Client: The target is small ribosomal subunit protein bS6 from Candidatus Roizmanbacteria, and one residue of the chosen site stands out: a glutamate near the N-terminus, on a strand whose neighbours are mostly valine, leucine and isoleucine. The binder is a nanobody. Both chains are numbered sequentially from their first residue.

Target sequence: MNIYELVFITKDGDIALLKNTEKIISSFEGKVTSQEDLGMKQFAYKIKGLTQGSYHVWKIQLMQNKIKELKNKFNLEEQIIRYLLLKNED

Starting binder sequence: QVQLVESGGGLVQPGGSLRLSCAASRSILNIWRMGWYRQAPGKERESVASHTKFGVTKYADSVKGRFTISRDNAKNTVYLQMNSLKPEDTAVYYCTTADLSLGEESWGQGTQVTVSS

Co-folded model of the target and the binder:
Amino acid sequence: MNIYELVFITKDGDIALLKNTEKIISSFEGKVTSQEDLGMKQFAYKIKGLTQGSYHVWKIQLMQNKIKELKNKFNLEEQIIRYLLLKNED
Amino acid sequence: QVQLVESGGGLVQPGGSLRLSCAASRSILNIWRMGWYRQAPGKERESVASHTKFGVTKYADSVKGRFTISRDNAKNTVYLQMNSLKPEDTAVYYCTTADLSLGEESWGQGTQVTVSS
């Protein structure tokens, strides 16, 4: 298992959406090891017609062979405006 | 897709300074993380410096106090100021960006830095 930084943006800080995101990660045998909520932030330019979004910075443990499947699932989640899944090299 | 072009590498004597530049083909205003990696011959690529959009900056222990990462948003350029250079800093240096608008990480082609008498 590797540690990844998951940065994702939602329209608001809906707790039900965050719980759903955690369940998605768990469904691929991932584990959320930390959650940081940075709150609502303005975008430098519009993303999906929005001028702002709620930023979430999570650390997750996930097997490398599950990365593609997790990304495919996140790509189908309309309430996740954007995300980055970055290998943690700290 | 973001294209990144590094420049400013070269040969320098120990104790000298260089400033690396990384010109991005797109605006860097929505970049989540920008950073510099290096790879010396026969070694794995290692993180040197990184900066996130909201101000978290990290440096490798081996470069703390000597290197400074910065950005110029108007020029879409990321910088690495390298002071008090040592022979151990000899490597190819790569610029990276993680762009939230694109959902992807991009890498430059690298620029050689050689610190030698």

How does the starting binder deal with that glutamate?

Consultant: The glutamate is target E5. In the starting model, binder W32 hydrogen-bonds to it and binder R33 forms a salt bridge with it, both from CDR1. Around it lies a greasy strand surface, with target V7, V57, L84 and L86, which W32, A98 and L100 help to cover. At one edge is a loop with target A44 and Y45; at another is the acidic tail, E89 and D90. Everything here, the structures and the binding outcomes alike, is computed; none of it is an experimental finding.

Client: Begin in CDR1, beside the target's loop. Is the I28->H variant predicted to bind the target weaker than the incumbent, or stronger?

Consultant: Stronger, most likely; the predicted gain is plain, and H28 is carried forward. I28 has no steady contact with the target, whereas H28 rests against target Y45. Nearby, L29 loses A44, and N30 trades its bond to the A44 backbone for one to Y55. L100 adds contacts with V7 and R82. My inference is that an aromatic ring suits the tyrosine better than an aliphatic chain does.

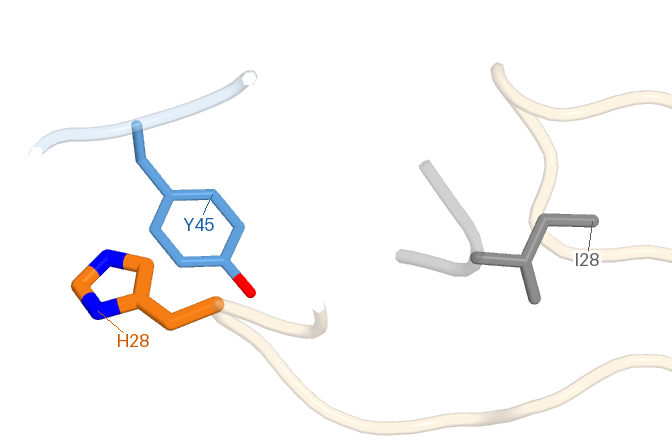
The I28->H substitution, with the old side chain in gray, the new one in orange and target Y45 in blue; the old binder is laid onto the new pose. Throughout, dashed lines are the polar contacts of just the one model drawn; a bond that most other predictions lack is treated as absent in the text.

Client: In which direction do L29->R and R33->K, made together, push predicted binding?

Consultant: Upward, by a plain margin in the predictions, so both stay. L29 only grazes target Y45, while R29 lies firmly against it. At position 33 the change looks like a sacrifice: R33 holds a salt bridge with target E5, and K33 merely brushes L86. Meanwhile the N30 side chain bonds to the backbone of A44 and Y45 and touches I47, giving up Y55. The longer R29 plausibly helps by covering more of Y45, but the two substitutions arrive together, so neither can be credited alone.

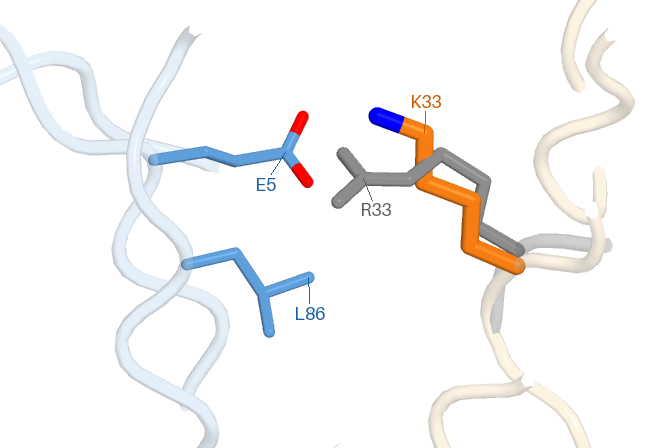
The R33->K substitution, shown with target E5 and L86.

Client: Would you kindly tell me whether the W32->Y variant, changed at the residue facing E5, is a gain or a loss for predicted binding, in your view?

Consultant: Seemingly a gain, and a plain one by prediction; Y32 joins the incumbent. W32 hydrogen-bonds to target E5 and covers V7, Y55, V57 and L84. Y32 keeps the bond to E5, still covers V7, V57 and L84, adds L86 and lets go of Y55. Elsewhere, S47 now touches E89 and K53 bonds to Y55. A likely reason is that tyrosine is smaller than tryptophan yet still offers both an aromatic ring and a polar group, which fits an acid set among greasy residues.

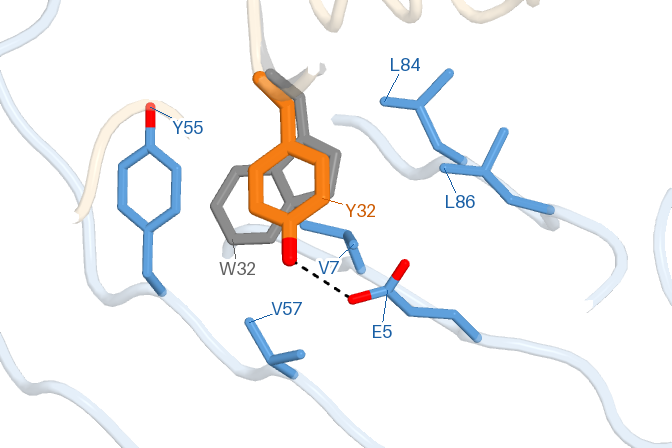
The W32->Y substitution, shown with target E5, V7, Y55, V57, L84 and L86.

Client: Suppose A98->G were introduced at the start of CDR3. What would happen to predicted binding?

Consultant: It would probably weaken, plainly though not drastically, so A98 stays. A98 sits against target L84 and L86; G98 has no side chain and hardly meets either. L100 picks up V7, but K53 loses its bond to Y55. The simplest inference is that the methyl group of alanine fills a small greasy space that glycine leaves empty.

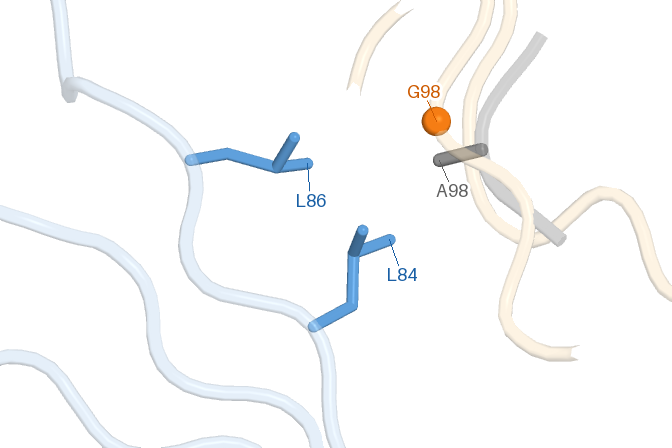
The A98->G substitution, shown with target L84 and L86.

Client: Further along CDR3, is the S101->R variant predicted to bind weaker than the incumbent, or stronger?

Consultant: Weaker, most likely, by a plain margin in the predictions, and S101 is kept. In the current model S101 makes only slight contact with target I47 and R82. R101 is far longer, yet it gains nothing and only skims R82. Bringing a positive charge close to the target's own arginine is a plausible cause.

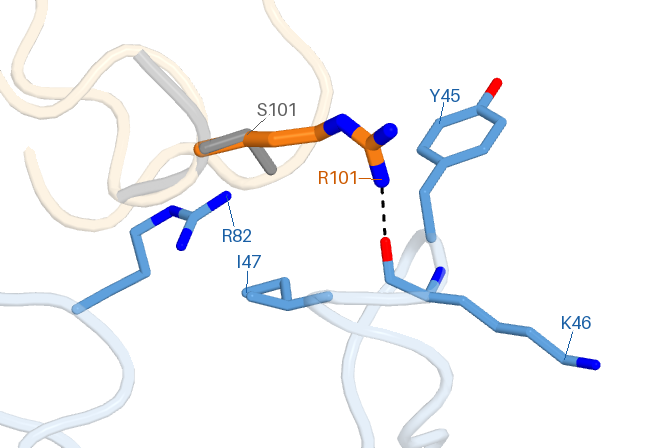
The S101->R substitution, shown with target Y45, K46, I47 and R82.

Client: Back to the residue facing E5. In which direction does Y32->H push predicted binding?

Consultant: Downward, plainly, according to the predictions, and Y32 remains. Y32 bonds to target E5 and covers V7, V57, L84 and L86. H32 bonds to Y55 instead and covers only V7, Y55 and L84, so contact with the glutamate disappears. K53 also loses its bond to Y55. Histidine is aromatic and polar too, but its smaller ring probably can't serve E5 and the surrounding greasy patch together.

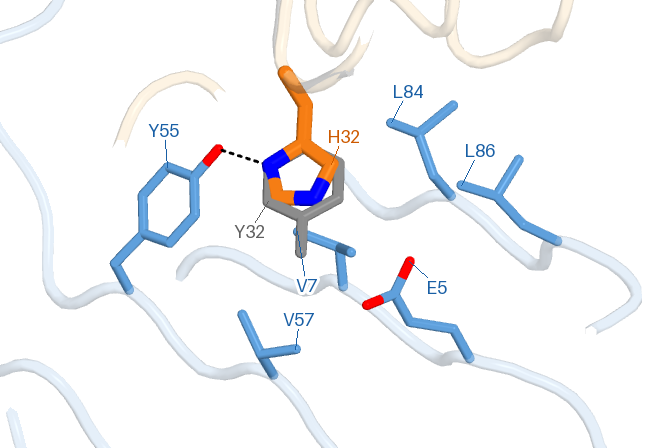
The Y32->H substitution, shown with target E5, V7, Y55, V57, L84 and L86.

Client: Would you kindly tell me whether a variant with R29->K, F54->Y and L100->G is a gain or a loss for predicted binding?

Consultant: Seemingly a loss, and a large one; the predictions favor keeping all three residues. Before the change, R29 lies on target Y45, F54 in CDR2 covers L38, K41 and Y55, and L100 reaches I9, Y55, Y83 and L84 while its backbone bonds to R82. Afterwards the model does not settle on a reliable placement, so there are no new contacts to interpret. L100->G strips away a greasy side chain, a reasonable suspect, but the three substitutions cannot be separated.

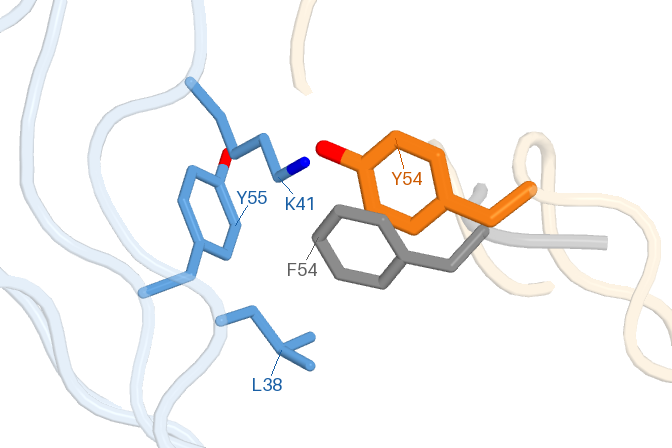
The F54->Y substitution, shown with target L38, K41 and Y55; the variant is laid onto the earlier design's pose.

Client: Suppose K53->M and K58->R in CDR2 and S101->T in CDR3 were introduced together. What would happen to predicted binding?

Consultant: It would likely improve, plainly, and all three are carried forward. K53 touches and bonds to target Y55; M53 gives up the bond but covers both K41 and Y55. K58 sits near target K59, positive beside positive. R58 instead forms salt bridges with E89 and D90, and its side chain also bonds to the E89 backbone. At 101, threonine's backbone bonds to R82, where serine had only a loose touch. K33 now forms a salt bridge with E89 and S50 bonds to it, though Y37 lets it go. Pairing positive charge with the acidic tail probably matters, but the share owed to each substitution is unknown.

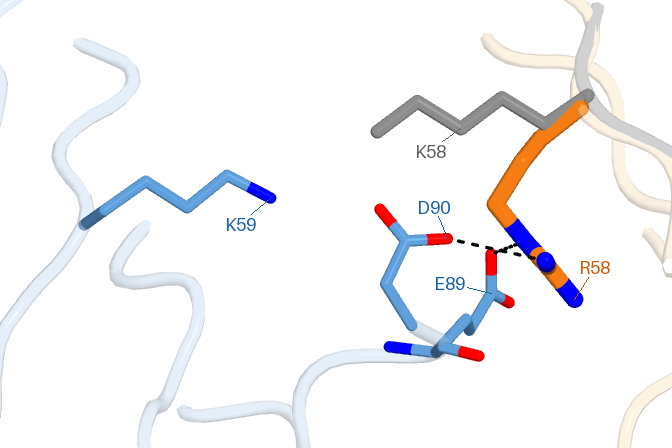
The K58->R substitution, shown with target K59, E89 and D90.

Client: With an acid at E5, a positive charge opposite seems worth asking about. Is the Y32->K variant predicted to bind weaker than the incumbent, or stronger?

Consultant: Weaker, most likely, and by a large margin in the predictions; Y32 stays. The tyrosine's bond to target E5 and its cover over V7, V57, L84 and L86 have no dependable replacement, because the model finds no trustworthy pose with K32. Lysine could in principle pair with E5, but it lacks an aromatic ring, and a charge is a poor match for the greasy residues around the acid. That is the probable reason.

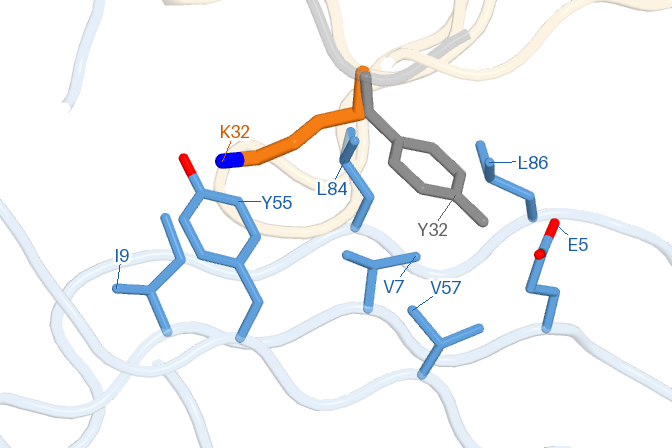
The Y32->K substitution, shown with target E5, V7, I9, Y55, V57, L84 and L86; the variant is laid onto the earlier design's pose.

Client: In which direction do R29->K, Y32->W and L100->D push predicted binding as a set?

Consultant: Downward, a long way, in the predictions; none is adopted. R29 had covered target Y45, Y32 had served E5 and its greasy neighbours, and L100 had reached V7, I9, Y55, Y83 and L84. The new model gives no placement firm enough to read. An acidic D100 among those mostly greasy residues is an obvious suspicion, but this set cannot isolate it.

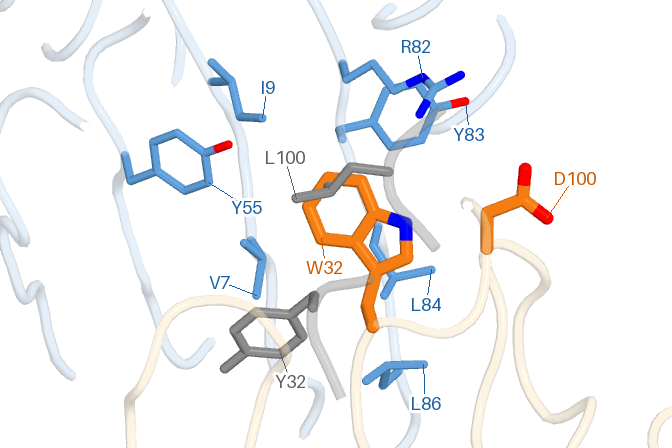
The Y32->W and L100->D substitutions, shown with target V7, I9, Y55, R82, Y83, L84 and L86.

Client: Would you kindly tell me whether the A98->V variant, with a slightly bigger greasy side chain, is a gain or a loss for predicted binding?

Consultant: Seemingly a loss, and a large one by prediction, so A98 remains. A98 touches target L84 and L86; V98 keeps only L86. Farther away, K33 loses its salt bridge with E89 and R29 comes off Y45, while N30 gains contact with Y45. Valine's extra bulk may shift the binder enough to cost those contacts.

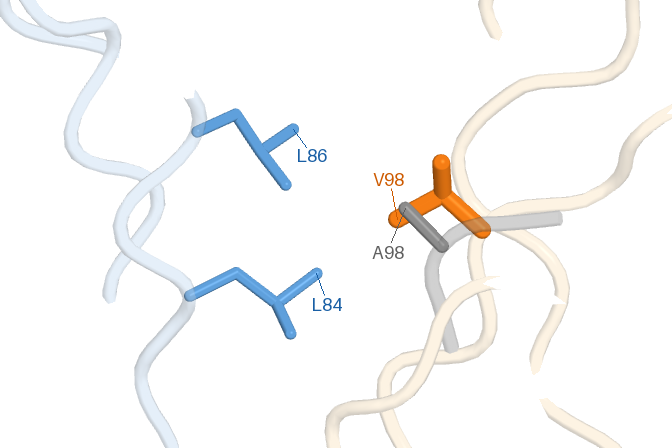
The A98->V substitution, shown with target L84 and L86.

Client: Suppose Y32->N and F54->L were introduced together. What would happen to predicted binding?

Consultant: It would probably weaken severely, and both original residues stay. Y32 covers the strand around target E5, and F54 covers L38, K41 and Y55. With N32 and L54 the predicted pose is too uncertain to yield contacts. Both substitutions remove an aromatic ring, which is a fair inference for the loss, though not a way to divide the blame.

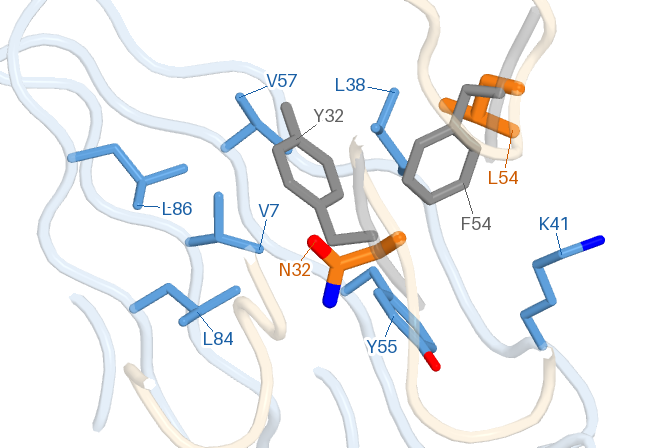
The F54->L and Y32->N substitutions, shown with target V7, L38, K41, Y55, V57, L84 and L86; the variant is laid onto the earlier design's pose.

Client: Is the A98->T variant predicted to bind weaker than the incumbent, or stronger?

Consultant: Weaker, most likely, by a large margin in the predictions, and A98 is retained. T98 still touches target L84 and L86, just as alanine does, so the local contacts don't explain the result. The visible damage is elsewhere: K33 loses E89 and R29 loses Y45, with only H28 gaining Y45. As threonine is also bulkier than alanine, crowding is a plausible cause.

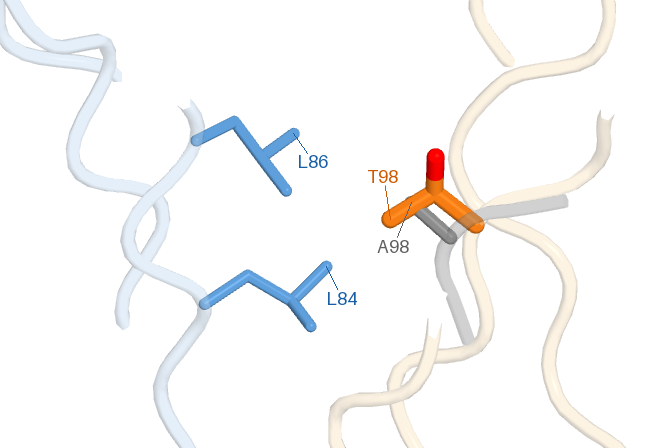
The A98->T substitution, shown with target L84 and L86.

Client: In which direction does L100->W push predicted binding, at the centre of CDR3's greasy contact?

Consultant: Downward, strongly, in the predictions; L100 stays. L100 covers target V7, I9, Y55, Y83 and L84, and its backbone bonds to R82. W100 covers all five and R82 besides, but the backbone bond is gone. N30 also loses its bonds to the A44 and Y45 backbone, keeping only one to Y45 itself. The tryptophan is probably too large to sit here without disturbing its surroundings.

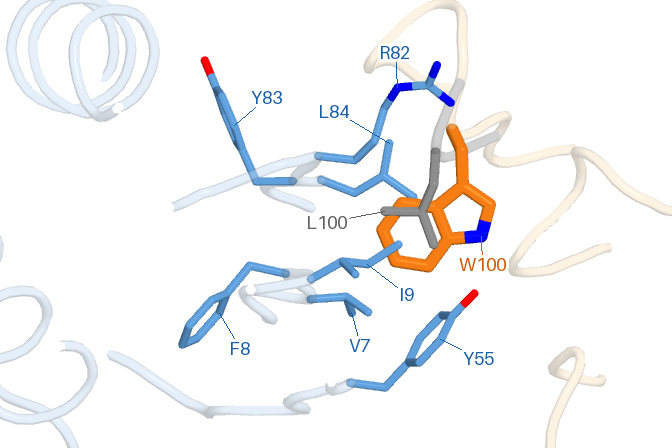
The L100->W substitution, shown with target V7, F8, I9, Y55, R82, Y83 and L84.

Client: Would you kindly tell me whether R29->F, N30->L and R58->K together are a gain or a loss for predicted binding?

Consultant: Seemingly a loss, and a large one; none is kept. F29 only skims target Y45, where R29 lay against it. L30 touches F43 and I47 but cannot make N30's side-chain bonds to the A44 and Y45 backbone. K58 loses R58's contacts with E89 and D90 and ends up near K59, of like charge. K33 also parts from E89. Lost polar and charged pairing probably contributes, but the variant doesn't show which substitution costs most.

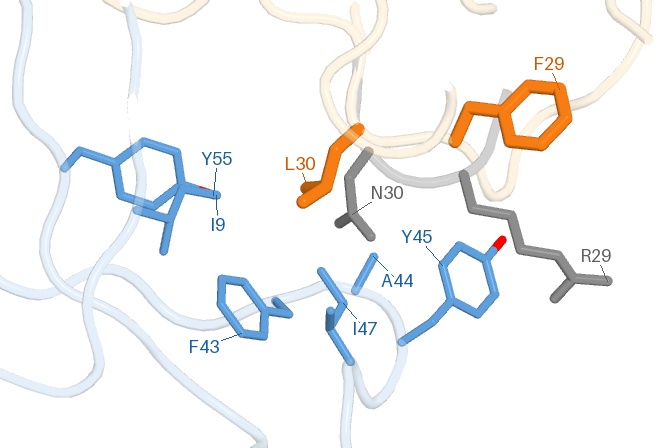
The N30->L and R29->F substitutions, shown with target I9, F43, A44, Y45, I47 and Y55.

Client: Suppose L100->P were introduced. What would happen to predicted binding?

Consultant: It would probably weaken, plainly, and L100 holds its place. P100 touches only target V7 and I9, losing Y55, Y83, L84 and the backbone bond to R82. N30 also drops its bond to the Y45 backbone. Proline's side chain is compact and likely covers too little of the greasy surface.

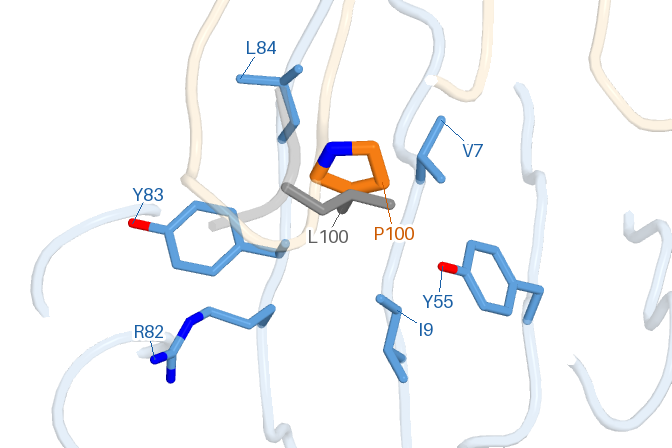
The L100->P substitution, shown with target V7, I9, Y55, R82, Y83 and L84.

Client: Is the E104->Y variant, late in CDR3, predicted to bind weaker than the incumbent, or stronger?

Consultant: Probably neither; the predictions put it roughly equal, so E104 stays by default. Glutamate and tyrosine alike only skim target L84, and the one other change is L100 touching R82. A side chain with so little contact likely has little influence.

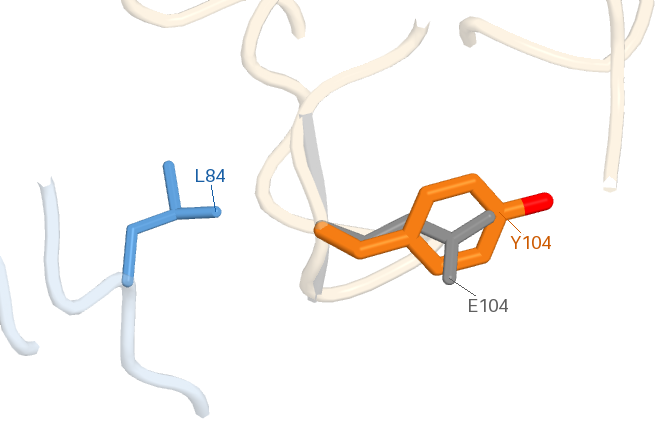
The E104->Y substitution, shown with target L84.

Client: In which direction do N30->R and G103->M push predicted binding together?

Consultant: Downward, plainly, by prediction, and neither is adopted. N30's side chain bonds to the target backbone at A44 and Y45; R30 bonds to Y55 instead, though it keeps I47. M103 touches R82 and Y83, where glycine made only faint contact, but L100 loses I9 and Y55, and Y32 loses V57. The new contacts may not repay the old ones, and the two substitutions cannot be told apart.

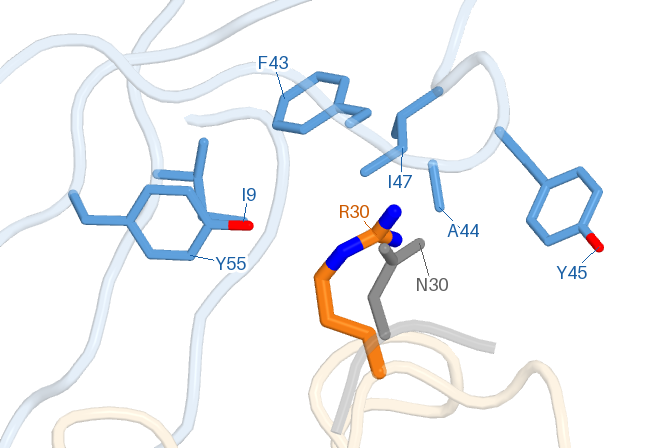
The N30->R substitution, shown with target I9, F43, A44, Y45, I47 and Y55.

Client: Would you kindly tell me whether the K33->Y variant is a gain or a loss for predicted binding?

Consultant: Seemingly a loss, and a large one in the predictions; K33 is kept. In the incumbent, K33 forms salt bridges with target E5 and E89. Y33 touches only L86. S47 and S50 also lose E89, and R58 loses its salt bridge with D90. Tyrosine carries no positive charge to pair with the two acids, which is the likeliest reason.

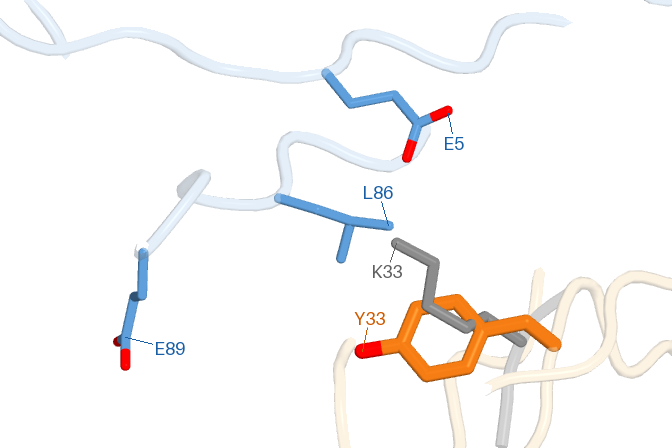
The K33->Y substitution, shown with target E5, L86 and E89.

Client: Which design stands as the overall best, and what does it carry?

Consultant: It is the incumbent with H28, R29, Y32, K33, M53, R58 and T101, predicted to bind far better than the starting design.

Final binder sequence: QVQLVESGGGLVQPGGSLRLSCAASRSHRNIYKMGWYRQAPGKERESVASHTMFGVTRYADSVKGRFTISRDNAKNTVYLQMNSLKPEDTAVYYCTTADLTLGEESWGQGTQVTVSS

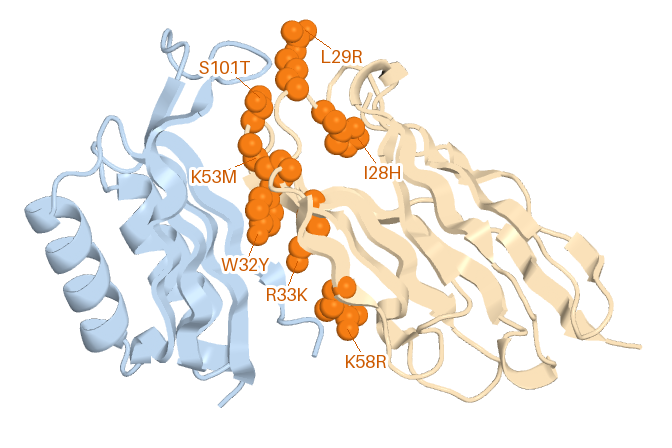
The whole final complex, with the target in pale blue, the binder in pale orange and the side chains that differ from the start as orange spheres.

Client: What, then, does this target want from a binder?

Consultant: Around target E5, the predictions favor an aromatic side chain with a polar group at binder position 32. Tyrosine does better than tryptophan or histidine, and far better than lysine. Position 33 wants a positive charge to pair with E5 and E89; tyrosine there is predicted to be very costly, while lysine against arginine was never compared alone.

The greasy strands want a close fit rather than maximum bulk. Alanine suits position 98: glycine is too small, and valine and threonine are predicted to do worse still. Leucine suits position 100, with proline worse and tryptophan much worse; glycine and aspartate failed only in company. F54 covers L38, K41 and Y55, and its replacements also failed only in mixed sets.

At the edges the advice is more tentative. R58 matches the acidic tail, M53 covers K41 and Y55, and T101 bonds to R82 through its backbone, but these three arrived together. Arginine at 101 is predicted to hurt. Beside the loop, R29 covers Y45 and N30 bonds to the backbone of A44 and Y45; changes to either were tested only alongside others. H28 is predicted to help when introduced, though its contact with Y45 does not persist in the final model. Position 104 seems tolerant.

So the predictions favor keeping positive charge near E5, E89 and D90, and away from R82 and K59. They also favor a snug, greasy centre, and avoiding both oversized and undersized side chains at 98 and 100.